User: What does the starting design look like, and how does it sit? It is a nanobody against a DUF3846 domain-containing protein from Streptomycetaceae.

Target: MTITPSALLITPEADVVPVDLPVGSGDRLTVMYAVIRCRSVDVVALTDRLDMWLDDEGLYTQPVNLVATALARRFGRTYQAYHGPVLLTGGADEEGETVPLSKDKVLALLASLMDL

Starting nanobody: QVQLVESGGGSVQAGGSLRLSCAASGSTGGLNAMGWFRQAPGKEREGVAALSRRTGKTYYADSVKGRFTVSLDNAKNTVYLQMNSLKPEDTALYYCAADSGTLRQFLEFVDAAYWGQGTQVTVSA

The two are predicted to dock like this:
Amino acid sequence: MTITPSALLITPEADVVPVDLPVGSGDRLTVMYAVIRCRSVDVVALTDRLDMWLDDEGLYTQPVNLVATALARRFGRTYQAYHGPVLLTGGADEEGETVPLSKDKVLALLASLMDL
Amino acid sequence: QVQLVESGGGSVQAGGSLRLSCAASGSTGGLNAMGWFRQAPGKEREGVAALSRRTGKTYYADSVKGRFTVSLDNAKNTVYLQMNSLKPEDTALYYCAADSGTLRQFLEFVDAAYWGQGTQVTVSA
């Protein structure tokens, strides 16, 4: 028996926190603002099925997130550091809506993060 | 492996309108930032208008605000640039570009994983 979160938050303090995103699309964004602690988000598509959401202005206002930065480097994003809390979700469906992380993806991400 | 193909460029008199299209094909699921850059003769390439597929946010250069509109048809993987009230200084080679990274970085570094070949826009006085 396993409870699988739909997203994973990685904080600049190196915590990995499960987050359950709401099913309703409008409510998802509200939760994202709350957990990332920002008023505006931007996204890095690490793969076509894995998105990393972050504070749009975090580069200027937030500390470096070393875990998120290291993870992104594993996906070839080697040109910059990422800042502030980041939220990992699945990619977008054909309508552009955020897809939750699958159980297998959550387990793979946790294993990858433990190996950093 | 994303291919971008622009169309819709041409010649028009000042005050006229044009609509550029950029069809993306290939592995487009990982694209976030998409948009338009332009380069006039003797000038550096500059961002014109762009959007984030994931957030829906848009950006416009100050020189085109209120006159240009960027939009996306997700079903067709096509980004558009509607250019109204065109001026001679809008004359340039217009490039479609796309990347998996943030919209902010896309615009600040004028650097993207994928570029189209460009389409010429010429605006006569």

Advisor: All structures and outcomes here are computed, not measured. Numbering is sequential along each chain, without an antibody scheme.

The binder lies along the target strand from V41 to T47. CDR3 residues S100 and T102 pair backbones with target A45 and V43, and CDR1's N32 also hydrogen-bonds to the V43 backbone. In CDR2, T55 rests against target W53. Salt bridges join binder R54 to target D51, binder K57 and R104 to target D56, and binder D99 to target R77.

User: Do G to R at positions 29 and 30 and T to I at 55 give the target a stronger partner?

Advisor: Yes, a stronger predicted partner, and this candidate becomes the incumbent. Both CDR1 glycines only graze the target. R29 now hydrogen-bonds to the target's A92 backbone, while R30 bonds to the backbone of A45 and L46 and lies against A45, T47 and D48. I55 keeps target W53 and adds D42. Longer reach probably helps, though no edit is isolated.

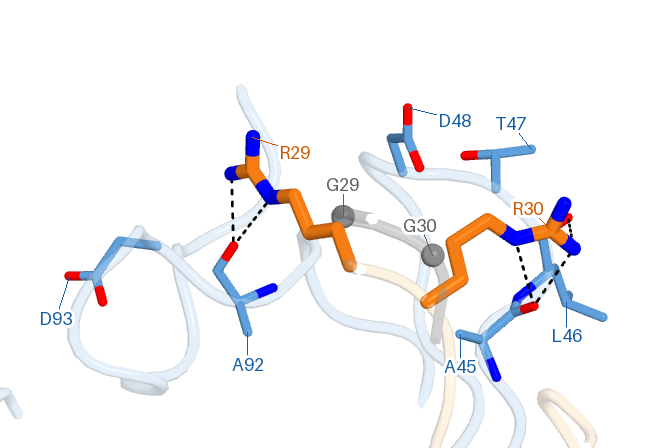
G to R at positions 29 and 30 near target A45, L46, D48 and A92, with old side chains gray, new ones orange and target residues blue. Dashes in these pictures mark polar contacts in a single prediction; only those that persist from model to model count as bonds in the text.

User: Where does a candidate with R to K at positions 30 and 54 and S to Q at 100 land against the incumbent?

Advisor: Far below it in the predictions. K54 preserves the salt bridge to target D51, but K30 loses arginine's backbone bonds and touches only target D48. Q100 drops the bond to target R77. At 30, charge alone seems a poor substitute for arginine's branched hydrogen-bonding group.

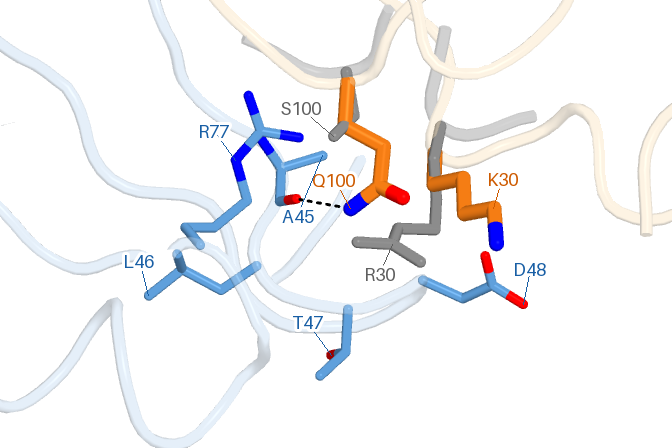
S to Q at position 100 and R to K at 30, near target A45, D48 and R77.

User: How would binding shift with R to K at position 29, N to S at 32 and D to W at 99?

Advisor: It is predicted to weaken. K29 loses the bond to target A92, the shorter S32 loses those to target D42 and V43, and W99 gives up the salt bridge to target R77 without finding a steady partner. Any of these losses could contribute.

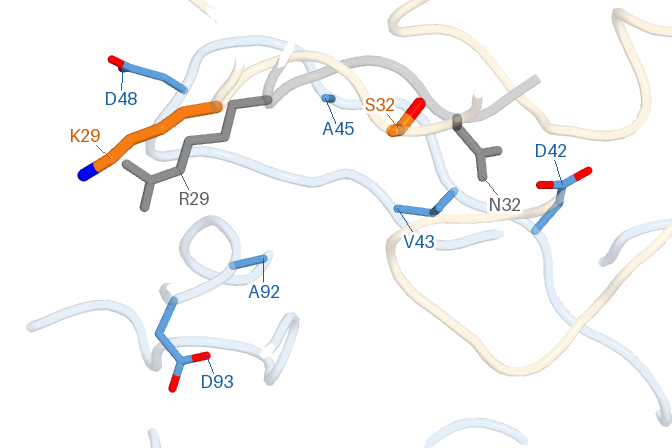
R to K at position 29 and N to S at 32, near target D42, V43 and A92.

User: Do R to Y at positions 29 and 104 and E to W at 108 reduce the binder's hold?

Advisor: Yes, the modelled hold falls sharply. Y29 trades the target's A92 backbone for contact with E94. In CDR3, Y104 leaves target D56 and E57 for L59, and W108 loses glutamate's contacts with target L59 and Y60. Aromatic bulk apparently cannot replace these hydrogen bonds.

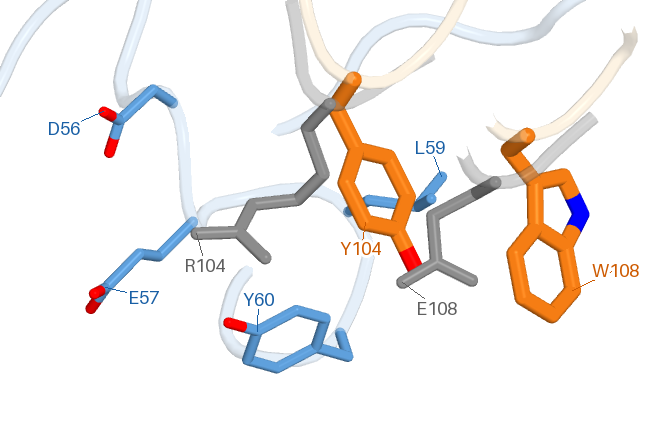
R to Y at position 104 and E to W at 108, near target D56, E57, L59 and Y60.

User: How is binding affected by I to L at position 55, S to L at 100 and F to Y at 109?

Advisor: Negatively, by prediction. L55 keeps its contacts and adds target V41. L100 retains only the backbone pairing with target A45, and CDR3's Y109 moves from target L59 to Q80. Binder R30 also swaps its bonds to target A45 and L46 for T47 and D51, so the cost may be partly indirect.

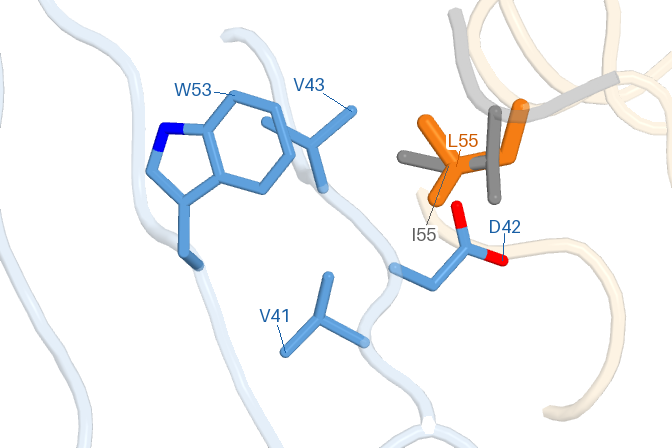
I to L at position 55, beside target V41, D42 and W53.

User: Do R to G at position 29, L to Q at 103 and D to T at 111 weaken or strengthen the grip?

Advisor: They weaken the predicted grip. In CDR3, Q103 keeps the backbone bond to target D42, and T111 still touches target Y79. G29 has no side chain to reach target A92, making it the likeliest cause.

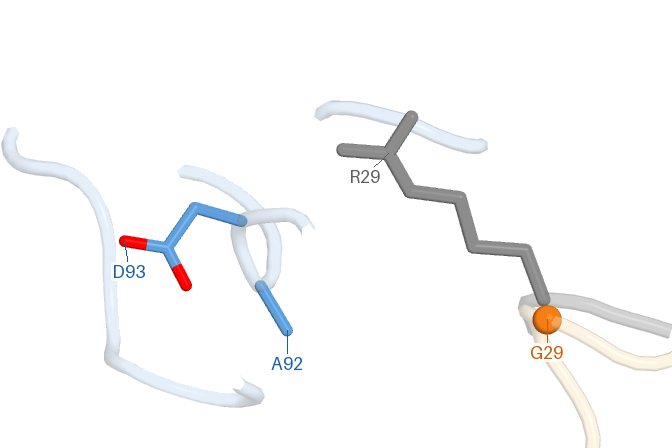
R to G at position 29, near target A92 and D93.

User: Do N to W at position 32, G to Y at 101 and F to Y at 109 make a stronger partner?

Advisor: No, a far weaker one is predicted, with no reliable placement on the target. In the incumbent, N32 bonds to target D42 and V43, G101 skims V43, V44 and R77, and F109 touches L59. Large rings at 32 and 101 may crowd the strand, but there are no contacts to confirm that.

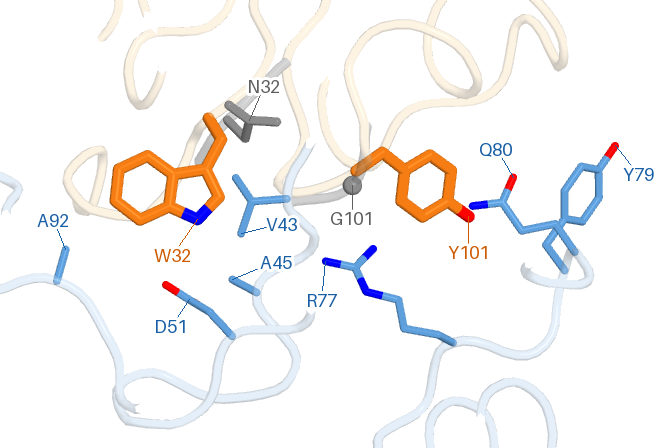
G to Y at position 101 and N to W at 32, with target V43, A45, R77 and Q80.

User: Where do I to W at position 55, G to D at 101 and L to T at 103 put the design?

Advisor: Below the incumbent, as computed. W55 keeps target W53 but exchanges D42 for target L29 and V41. D101 gains a salt bridge to target R77 and bonds to Q80 and Y82, and T103 adds a bond to target D42. Binder R104 loses its bond to the target's D56 backbone, but the largely richer contacts do not explain the decline.

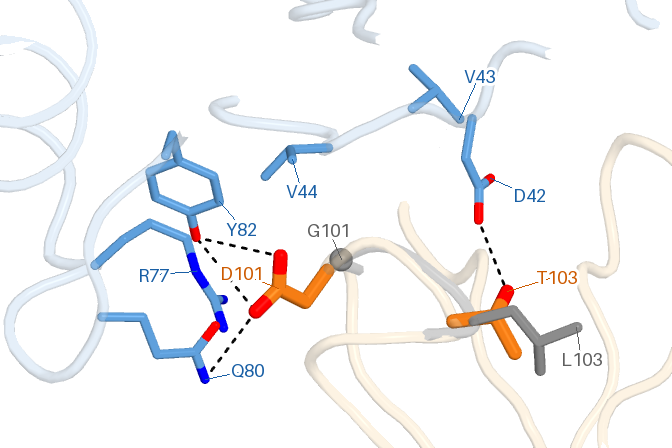
G to D at position 101 and L to T at 103, near target D42, R77, Q80 and Y82.

User: How would binding shift with S to A at position 100, L to Y at 107 and A to D at 113?

Advisor: It is predicted to strengthen, making this the incumbent. A100 loses serine's bond to target R77 and some contact with A45, but keeps the backbone pairing. Position 107 has no steady contact either way. D113, where alanine had no lasting partner, forms a salt bridge with target R77. A second acid for that arginine is the plausible gain.

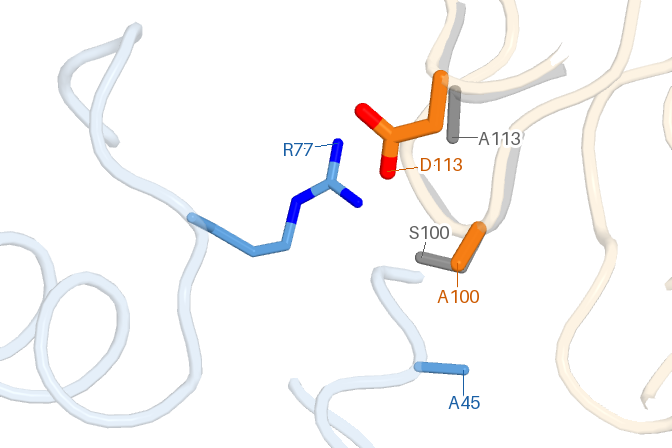
S to A at position 100 and A to D at 113, near target A45 and R77.

User: Do F to L at position 106, V to L at 110 and D to N at 111 reduce the hold?

Advisor: No, the predicted hold becomes firmer, and all three edits carry forward. Positions 106 and 110 make no steady contact before or after. D111 only brushes target Q80, whereas the neutral N111 rests on target Y79. Binder Q105 also moves onto Y79, and the backbone of binder A112 bonds to it. CDR3 may be settling better around that tyrosine.

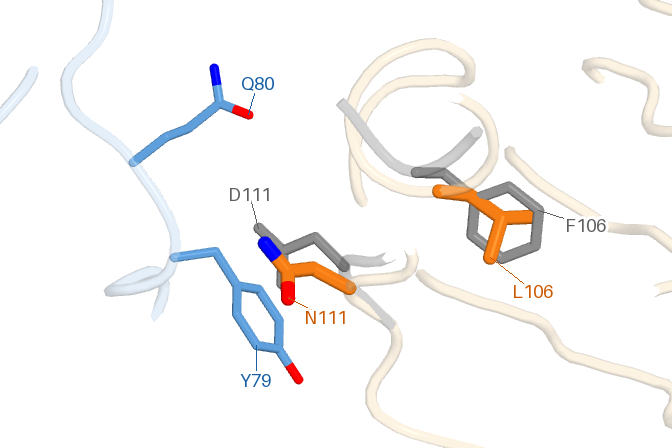
D to N at position 111 and F to L at 106, with target Y79 and Q80.

User: How is binding affected by D to S at position 99, A to S at 100 and Q to E at 105?

Advisor: Negatively, in the model. S99 loses the salt bridge to target R77, although S100 regains its bond there. E105 leaves target Y79 for R77, Q80 and Y82. The backbones of binder A112 and D113 both release Y79, which may outweigh E105's new salt bridge.

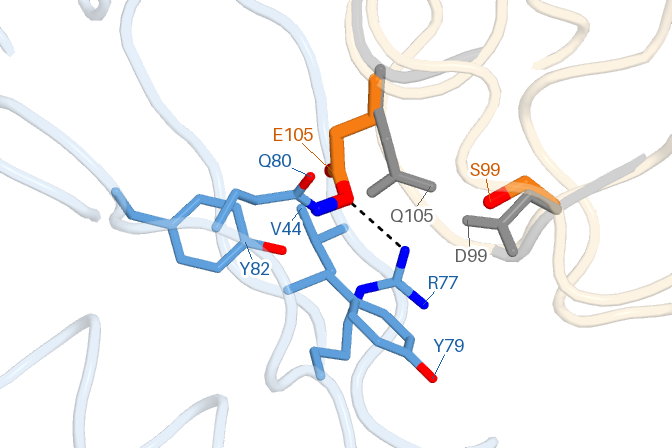
Q to E at position 105 and D to S at 99, near target R77, Y79, Q80 and Y82.

User: Do S to D at position 52, L to S at 103 and A to V at 112 weaken or strengthen the grip?

Advisor: They greatly weaken the predicted grip, leaving no trustworthy pose. In the incumbent, CDR2's S52 sits just beside target D42, and the backbones of L103 and A112 bond to target D42 and Y79 respectively. Repulsion between binder D52 and target D42 is a reasonable guess.

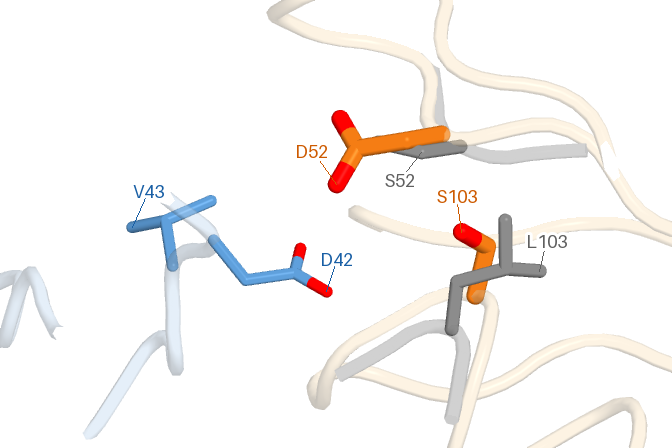
L to S at position 103 and S to D at 52, with target D42 and V43.

User: Do N to F at position 32, Q to D at 105 and A to V at 112 give a stronger partner?

Advisor: No, the prediction is far weaker. F32 lies against target V43, V44, A45 and D51, but cannot make asparagine's hydrogen bonds. D105 shifts from target Y79 to Q80, and V112 and binder D113 lose their backbone bonds to Y79. The extra packing seems unable to repay those losses.

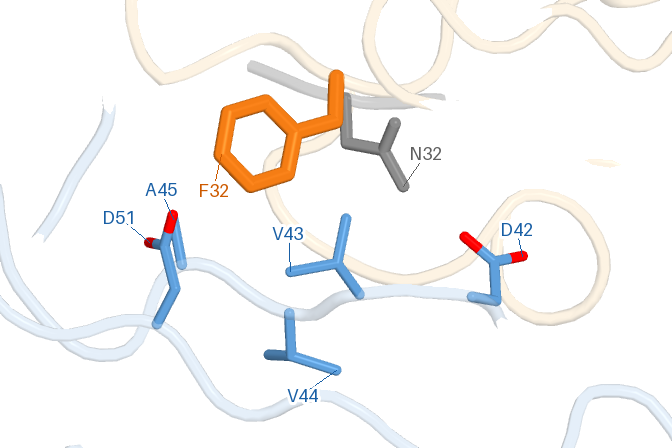
N to F at position 32, beside target D42, V43, A45 and D51.

User: Where does a candidate with R to L at position 29, D to S at 99 and A to S at 100 land?

Advisor: Far below the incumbent, with no dependable predicted pose. The edits remove the side chains that bond to target A92 and bridge to target R77. Both serines appear in an earlier candidate that still docks, so L29, or the absence of that candidate's E105, may make the difference.

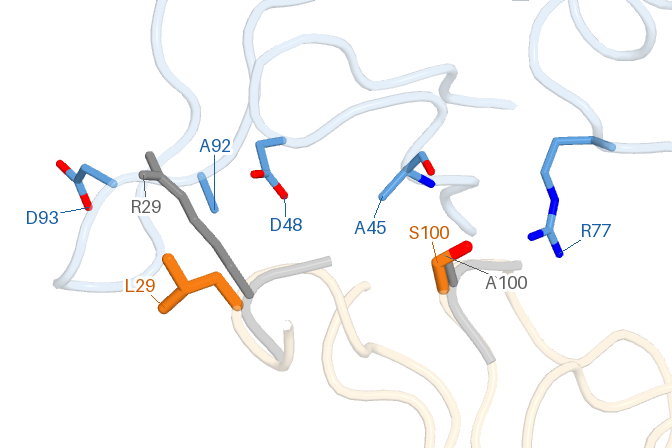
A to S at position 100 and R to L at 29, overlaid on the earlier design's pose near target A45, R77 and A92.

User: How would binding shift with R to S at position 30, A to I at 100 and T to Q at 102?

Advisor: It is expected to weaken greatly. S30 bonds to target D48 but loses arginine's grip on the strand. I100 adds packing against target A45 and R77, and Q102 adds a bond to target Q80. Meanwhile binder Q105, A112 and D113 lose contacts with target Y79, suggesting that the added bulk displaces CDR3.

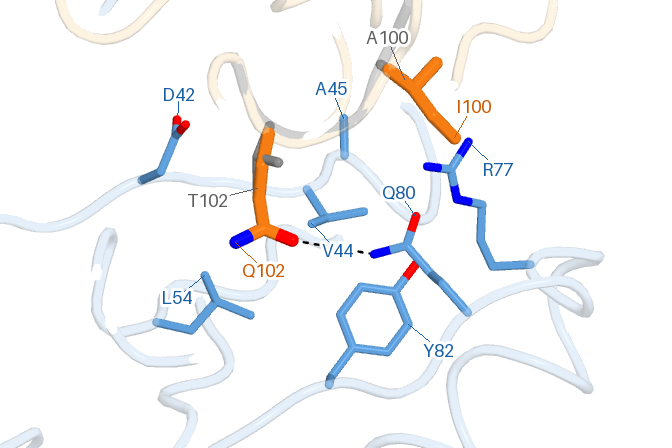
T to Q at position 102 and A to I at 100, near target A45, R77 and Q80.

User: Which design is best overall, and what does this target want?

Advisor: The incumbent carries R29, R30, I55, A100, L106, Y107, L110, N111 and D113. It is predicted to bind far better than the start, with a confidently modelled interface.

Final design: QVQLVESGGGSVQAGGSLRLSCAASGSTRRLNAMGWFRQAPGKEREGVAALSRRIGKTYYADSVKGRFTVSLDNAKNTVYLQMNSLKPEDTALYYCAADAGTLRQLYEFLNADYWGQGTQVTVSA

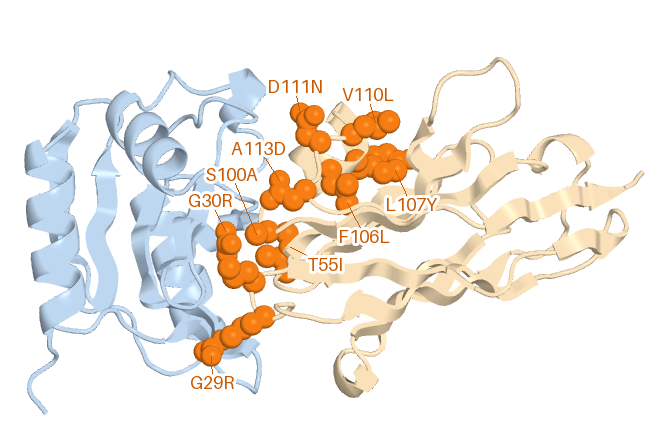
The whole final complex, with the target pale blue, the binder pale orange and side chains changed from the start as orange spheres.

Because the edits come in groups, each preference is an inference. Along the target strand and nearby A92, the predictions favor hydrogen-bonding side chains: arginines at binder positions 29 and 30 and asparagine at 32. They also favor a small residue at 100, pairing with target A45, and isoleucine at 55 against target W53.

Around the strand, they favor complementary charges: binder R54, K57 and R104 facing target D51, D56 and E57, and binder D99 and D113 facing target R77. Binder Q105, N111, A112 and D113 gather around target Y79, while binder E108 and F109 hold target Y60 and L59.

The predictions argue against replacing the CDR1 arginines, even with lysine, against aromatics at 32, 104 or 108, and against bulk at 100 or 101. An acid at 52 is suspect, as is any new contact gained at the expense of target Y79.